Designing an antibody against a DUF559 domain-containing protein

Our target is a DUF559 domain-containing protein from Hyphomonadaceae: MTRRPDIHLARNLRQDMNAPEHVAWKALRGLRKYGFPVRRQHPIGGYVADFVVMSAQLVIEIDGSVHGSDGARQADAERQAYLESQGWEVLRIAAGDAMSGDYVFSLVSGKLGL

We start from this antibody Fv, its heavy chain (HC) and light chain (LC) each numbered sequentially: VH: QVQLVQSGAEVKKPGSSVKVSCKASGGTSSNYRISWVRQAPGQGLEWMGWILLNGGFTNYAQKFQGRVIITADESSNTAYMELNSLKSEDTAVYYCAKAVRLPVVSGGSSSWSRVFIWGQGTMVTVSS VL: DIVLTQTPLSLPVSLGDQASISCRSSQSLLSSSGGTNLHWYLQKPGQSPKLLIYKISNRFSGVPDRFSGSGSGTDFTLKISRVEAEDLGVYFCSQTVVLLRLTFGAGTKLELK

Here is the predicted structure of the unmutated complex.
Amino acid sequence: MTRRPDIHLARNLRQDMNAPEHVAWKALRGLRKYGFPVRRQHPIGGYVADFVVMSAQLVIEIDGSVHGSDGARQADAERQAYLESQGWEVLRIAAGDAMSGDYVFSLVSGKLGL
Amino acid sequence: QVQLVQSGAEVKKPGSSVKVSCKASGGTSSNYRISWVRQAPGQGLEWMGWILLNGGFTNYAQKFQGRVIITADESSNTAYMELNSLKSEDTAVYYCAKAVRLPVVSGGSSSWSRVFIWGQGTMVTVSS
Amino acid sequence: DIVLTQTPLSLPVSLGDQASISCRSSQSLLSSSGGTNLHWYLQKPGQSPKLLIYKISNRFSGVPDRFSGSGSGTDFTLKISRVEAEDLGVYFCSQTVVLLRLTFGAGTKLELK
Repeated sequence: MTRRPDIHLARNLRQDMNAPEHVAWKALRGLRKYGFPVRRQHPIGGYVADFVVMSAQLVIEIDGSVHGSDGARQADAERQAYLESQGWEVLRIAAGDAMSGDYVFSLVSGKLGL
Repeated sequence: QVQLVQSGAEVKKPGSSVKVSCKASGGTSSNYRISWVRQAPGQGLEWMGWILLNGGFTNYAQKFQGRVIITADESSNTAYMELNSLKSEDTAVYYCAKAVRLPVVSGGSSSWSRVFIWGQGTMVTVSS
Repeated sequence: DIVLTQTPLSLPVSLGDQASISCRSSQSLLSSSGGTNLHWYLQKPGQSPKLLIYKISNRFSGVPDRFSGSGSGTDFTLKISRVEAEDLGVYFCSQTVVLLRLTFGAGTKLELK
């Protein structure tokens, strides 16, 4: 057992954050043919949204953890309040749920009224 | 403050078509969607479809698919709704509506609500 | 699709009465970001619908405080503490949880006895 715990955690965090976003992207790009082009990593003020549907003013956030520290929860609340103050609707998808492209597509399609 | 002004009332014969305009003015909204809703006499509100003024994307209610054509002129902030093959049951007031965002300040926290502002309505009467 | 069911469909009143109008949703109207996207509109005779109350209980600008909204989840109520002649018309509930579809209740006609 020569591996450091933080090395494993760092690898897992990188893979988890990339994998859910990648699966979600593959699903969400299918919305273009319905008139809903999706942009990735879209800047809004001082923040970068994971995905946006410009035509619906919808932000889609892949949420890696909803049970972080009090500081992380406060920062998440401030981020969401800012996005909403700029007129965006925010849809948060847990990273585990985002591993199902069919679930992501179904959830977002329902939010759009498709 | 957003205002929606619609074209005037029309009387049409069965089998013809009608094209209603809706001009948006005022405000600086990032929401570019104009929705169309109708109301037959004594009846409730019935959604017909929407258009994005920017880009021209549309979505139609299934009931109207194939009979309704919604278009836009982005340069004049005007949407148009054309309903073809008119029948007497198409007699209604036709409304356009635009989403706006209103702040909600409750318990010291800010948020937004998406609500609709409505045009004045356009009466379309279909009679033989 | 979300279905909004209003009761009653007709509400005869005398001026000065208290009035209460119900709206029930087939699904929760709680958004993922919190808050509840249930709104009320008044359509006076010969006019377009006008926003009255948004997100359950927030009165729109210029709306008198005799109007109040309440509810949670799927059950919502609009109350008028003292009906005035200018309050007569049809009241609609609406939702904005589904962003691109306008959904309305069938309406409640507030009318004089």

Every structure and every effect on binding here comes from computation, not experiment.

Our first candidate is LC S32G+L99R. In the starting design, our template, LC S32 grazes target L91 and R92, while LC L99 rests against target L58, E89 and K111 and shares a backbone hydrogen bond with K111. The predicted consequence for complex formation is a loss. No reliable pose emerges, but arginine may be a poor fit between a hydrophobic leucine and a positive lysine.

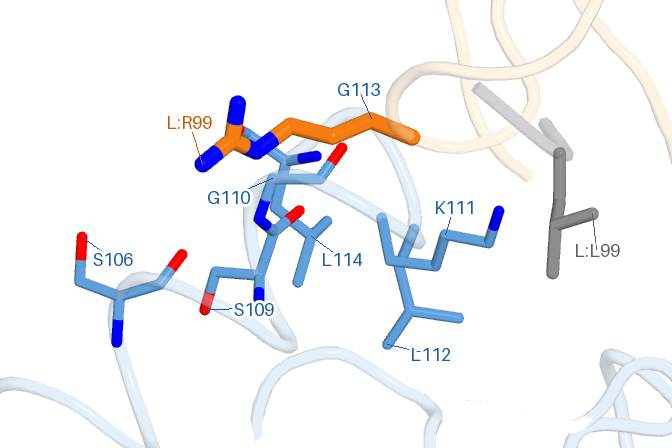
LC L99R is overlaid on the template's pose near target K111 and L112, with the old side chain gray, the new one orange and the target's residues blue. Throughout, dashed lines are the polar contacts of just the one model drawn; the text counts only contacts that most of the models share.

LC R101 lightly brushes target G113. If we introduce LC R101G, what we expect to see is looser binding. The pose is uncertain. Perhaps a long, positive side chain suits this spot near the target's C-terminus, or perhaps glycine makes CDR-L3 too flexible.

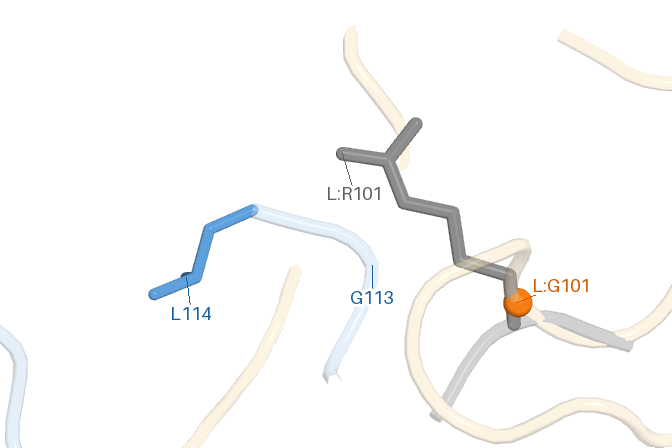
LC R101G is overlaid on the template's pose beside target G113 and L114.

Next comes LC V98S+R101L. LC V98 skims the target from G110 to G113, where LC R101 also reaches. Note that this pair is expected to weaken the complex. We have no dependable structure, though losing the arginine is a feature shared with the previous candidate.

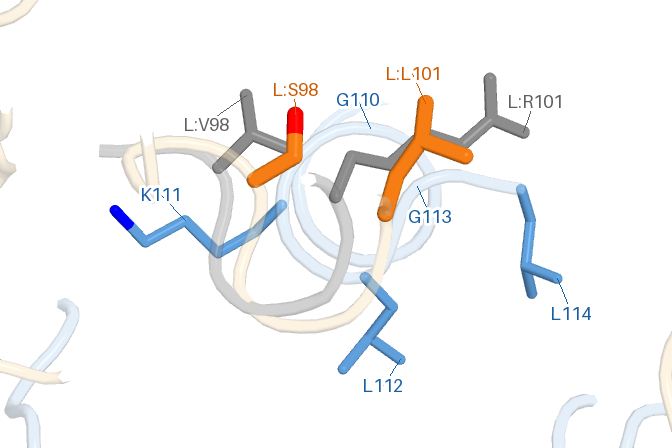
LC V98S+R101L appears with target residues G110 through L114.

Now take HC S30A + LC V97L. HC S30 sits at the fringe of target Q57 and Q86, and LC V97 hydrogen-bonds through its backbone to target K111. For complex formation, the prediction is essentially no difference, so we keep the template. The new contacts are unclear, but a backbone bond could plausibly survive a swap between similar side chains.

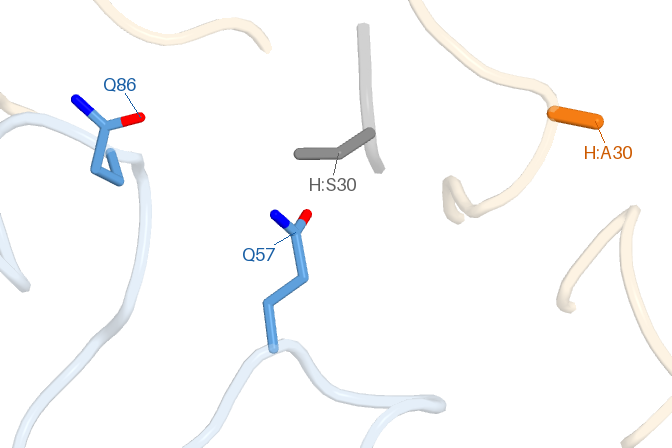
HC S30A is placed on the template's pose near target Q57 and Q86.

In HC R114H + LC S33D, we replace an arginine that just reaches target G87 and E89, and a serine with no lasting contact. If we introduce both, we see looser predicted binding. The model cannot place this candidate with confidence. Both mutations make the binder less positive, which may be unhelpful near the target's acidic E89.

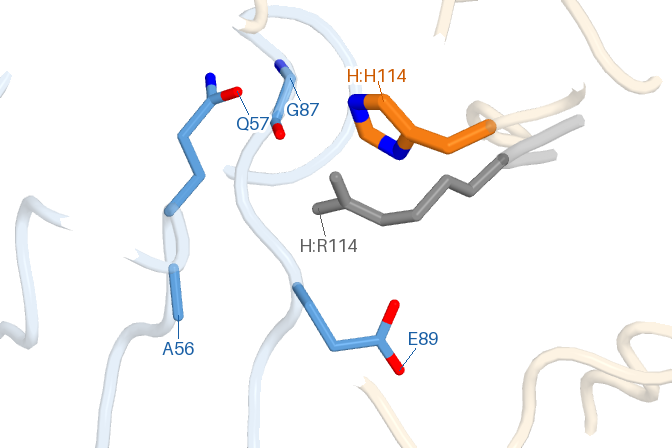
HC R114H is placed on the template's pose near target G87 and E89.

Consider HC F57W + LC R101N. HC F57 has no stable partner on the target, and LC R101 has its glancing contact with target G113. This combination is expected to weaken the complex. Without a trustworthy pose, we cannot tell whether the bulkier ring matters or the missing arginine is responsible.

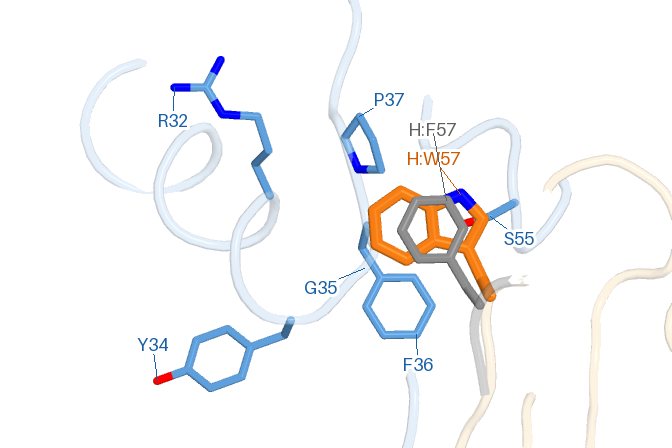
HC F57W is superimposed on the template's pose near target F36 and S55.

We turn to HC R101L + LC V97Y. This arginine, in CDR-H3, grazes target Q86 and G87, while LC V97 has its backbone bond to target K111. The computed consequence is a gain in binding, and this candidate becomes the template.

HC L101 now lies against target G87. LC Y97 keeps the backbone bond and also leans on target K111, plausibly because a ring can cover the hydrocarbon stem of a lysine. Elsewhere, HC R114 hydrogen-bonds to the backbone of target G87, and LC S32 settles against target R92 and bonds to its backbone. Either mutation could account for the gain.

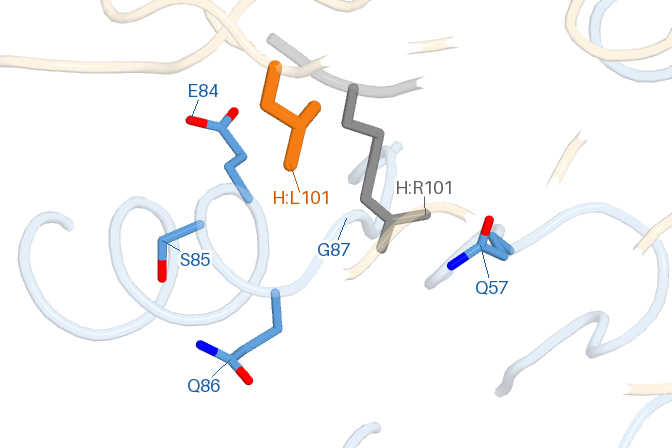
HC R101L is shown with target S85, Q86 and G87.

On this template we try HC Y32R + LC L99E. HC Y32 brushes target Q57, and LC L99 sits among target L58, E89 and K111. If we make these mutations, what we expect is much looser binding. No pose is convincing, but glutamate would put a negative charge beside target E89 and give up hydrophobic contact with L58.

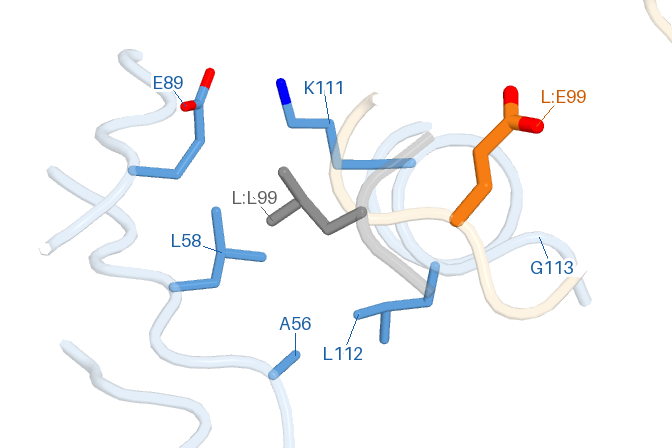
LC L99E is shown among target L58, E89 and K111.

Next is HC S30D + LC R101K. In the current template, HC S30 rests on target Q86 and hydrogen-bonds to its backbone, and LC R101 bonds to the backbone of target G113. Note that the pair is expected to leave the complex about as strong as before, so the template stays. The aspartate only skims Q86, while the lysine preserves the G113 bond, consistent with either long, positive side chain serving there.

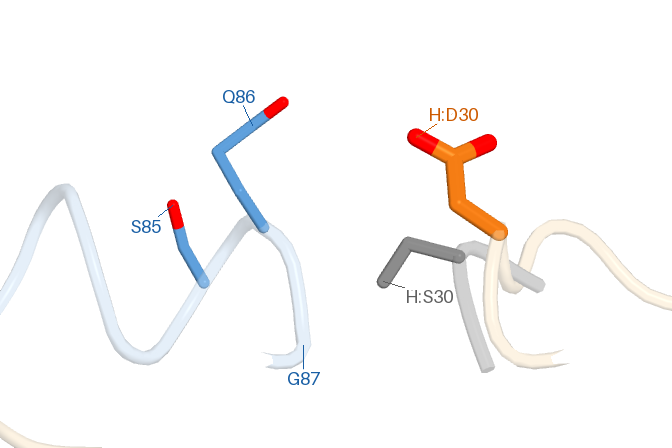
HC S30D appears beside target S85, Q86 and G87.

LC N37Y changes a CDR-L1 asparagine that only just reaches target E89 and K111. Its predicted consequence for complex formation is a gain, and we carry it forward.

The tyrosine presses against target E89 and hydrogen-bonds to it, so its extra length probably spans a gap that asparagine leaves open. Other contacts shift too: HC L52 meets target Q57, HC S110 bonds to target E84, and HC S111 meets target A81. Meanwhile, HC L101 loses its packing against target G87, as does LC S32 against target R92.

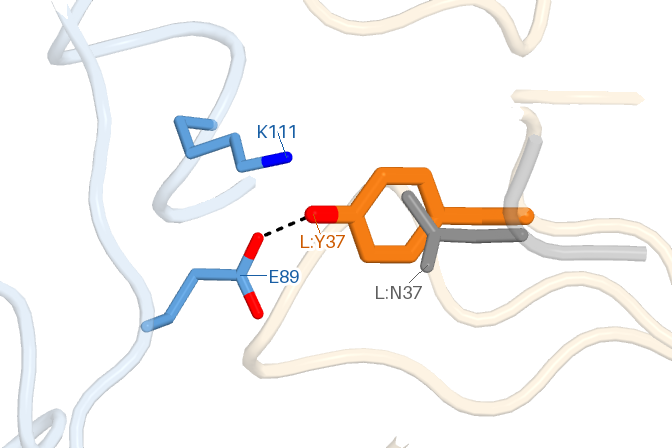
LC N37Y is shown with target E89 and K111.

Now consider LC I56V+L99I. LC I56, in CDR-L2, makes no persistent contact, and LC L99 still lies against target L58, E89 and K111. If we introduce the pair, we see tighter predicted binding, and we have a new template.

LC V56 also stays clear of the target. LC I99 keeps the backbone bond to target K111 and fits against A56, L58 and E89. Branching closer to the backbone may suit this hydrophobic patch, although we have not separated the two mutations.

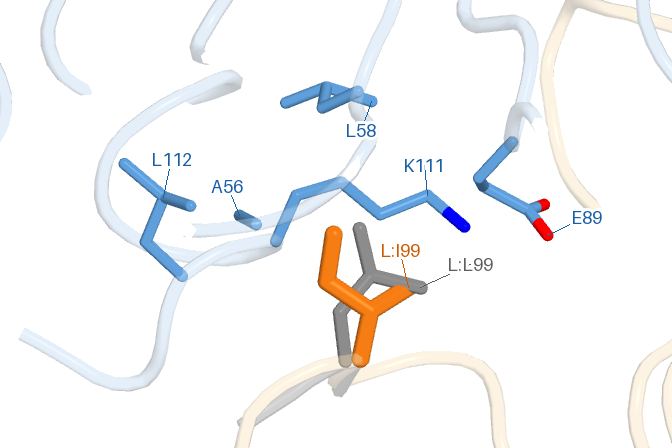
LC L99I is shown among target A56, L58, E89 and K111.

HC S30Y + LC S33R replaces two serines. HC S30 now grazes target Q57, S85 and Q86. LC S33 rests on target R92, bonds to the backbone of V90, and uses its own backbone to bond to Q80. These mutations are expected to weaken the complex.

HC Y30 gains a backbone bond to target Q57 and contact with Q86, and HC L52 meets target S55. But LC R33, while keeping the Q80 bond, loses the V90 bond and brings its positive charge close to target R92. That repulsion probably outweighs the added contacts.

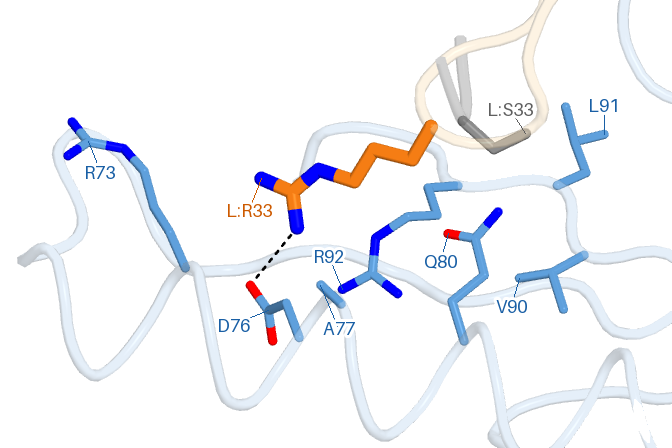
LC S33R appears with target Q80, V90 and R92.

With LC Y97H, we change only the tyrosine that leans on target K111 and bonds to it through the backbone. The computed consequence for complex formation is a large loss. Histidine keeps the bond but loses the packing. LC S33 also loses its bond to target Q80, and LC I99 its contact with target A56. The larger, more hydrophobic ring seems to help seat the neighbouring interface as well.

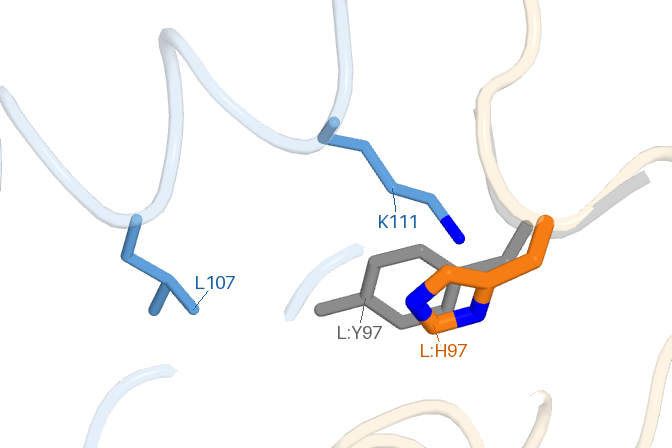
LC Y97H is shown beside target L107 and K111.

Take HC W112Y + LC I99Q. HC W112 covers target E84 and S85 on a helix, with a backbone bond to E84, and LC I99 occupies the patch at target A56, L58 and E89. If we introduce both, we expect far looser binding. There is no reliable pose to inspect, but a smaller ring and a polar replacement for isoleucine could each cost packing.

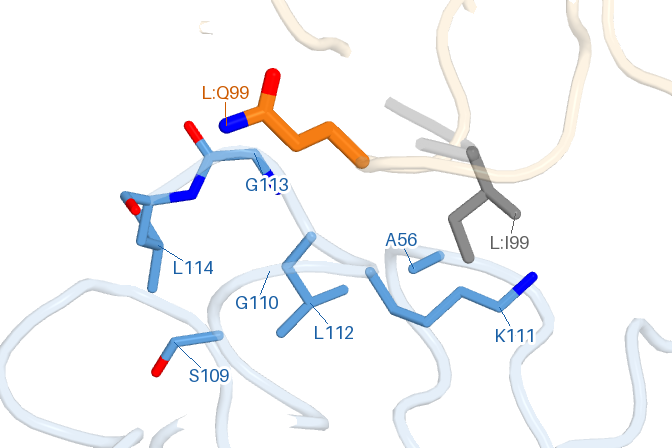
LC I99Q is overlaid on the template's pose near target A56, K111 and L112.

In HC L101F + LC S32G, the leucine we replace rests on target S85, and the serine bonds to the backbone of target R92. Note that this candidate is expected to form a weaker complex.

The phenylalanine reaches target E84 and G87, but the glycine holds no contact. Hydrogen bonds also vanish between HC R114 and target G87, LC S33 and target Q80, and LC Y37 and target E89. Losing the serine may loosen CDR-L1, or the bigger ring may nudge the target out of position.

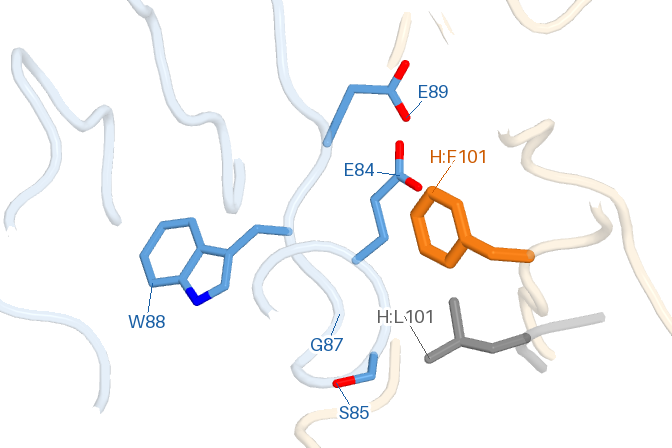
HC L101F appears with target E84, S85 and G87.

Next we try HC F116D + LC L100I. HC F116 has no regular contact with the target, whereas LC L100 nestles against target F36, A56 and L112. The predicted consequence is a gain in binding, and both mutations enter the template. HC D116 remains without a partner, and LC I100 retains only F36 and L112, so the contacts do not explain the improvement.

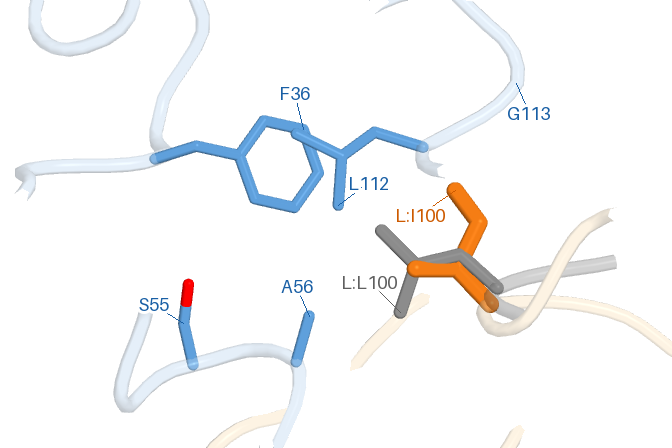
LC L100I is shown with target F36, A56 and L112.

HC P103 lies in CDR-H3 with no sustained target contact. If we introduce HC P103L, what we expect to see is looser binding. Leucine finds no contact either, so the cause is presumably indirect, perhaps the loss of proline's restraint on the loop.

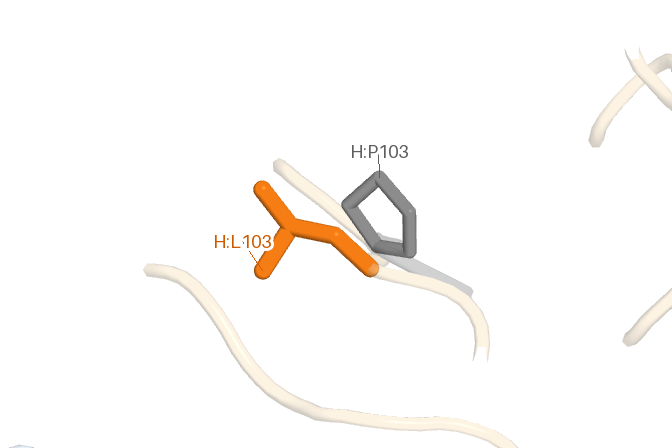
HC P103L is shown with no target residue near enough to draw.

Our best design therefore carries HC R101L+F116D and LC N37Y+I56V+V97Y+L99I+L100I. It is predicted to bind far better than the starting design, with a confidently modelled interface.

Here is its sequence: VH: QVQLVQSGAEVKKPGSSVKVSCKASGGTSSNYRISWVRQAPGQGLEWMGWILLNGGFTNYAQKFQGRVIITADESSNTAYMELNSLKSEDTAVYYCAKAVLLPVVSGGSSSWSRVDIWGQGTMVTVSS VL: DIVLTQTPLSLPVSLGDQASISCRSSQSLLSSSGGTYLHWYLQKPGQSPKLLIYKVSNRFSGVPDRFSGSGSGTDFTLKISRVEAEDLGVYFCSQTYVIIRLTFGAGTKLELK

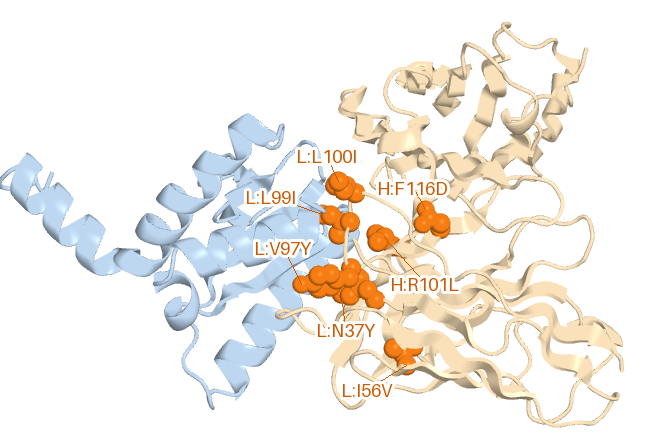
The whole final complex has the target in pale blue, the binder in pale orange, and the side chains that differ from the start as orange spheres.

So what does this target want from a binder? In CDR-L3, the predictions favor tyrosine at LC 97 against target K111, and branched hydrophobic side chains at LC 99, against target A56 and L58, and LC 100, against target F36 and L112. They also lean toward arginine or lysine at LC 101. In CDR-L1, they favor tyrosine at LC 37 to reach target E89, and small serines at LC 32 and 33 to bond with the target's strand backbone at R92 and V90.

On the heavy chain, the favored design sets HC W112 and L101 against the target helix around S85, and HC R114 forms a salt bridge with target E89. HC S30 adds contact with target Q86, HC L52 with target Q57, and HC F57 with target M54 and S55, though none of these residues is tested alone.

The predictions most clearly discourage histidine at LC 97, glycine at LC 101 and leucine in place of HC P103. With less certainty, because the mutations come in pairs, they argue against charged or polar side chains at LC 99, glycine at LC 32, and a charge at LC 33, particularly a positive one beside target R92.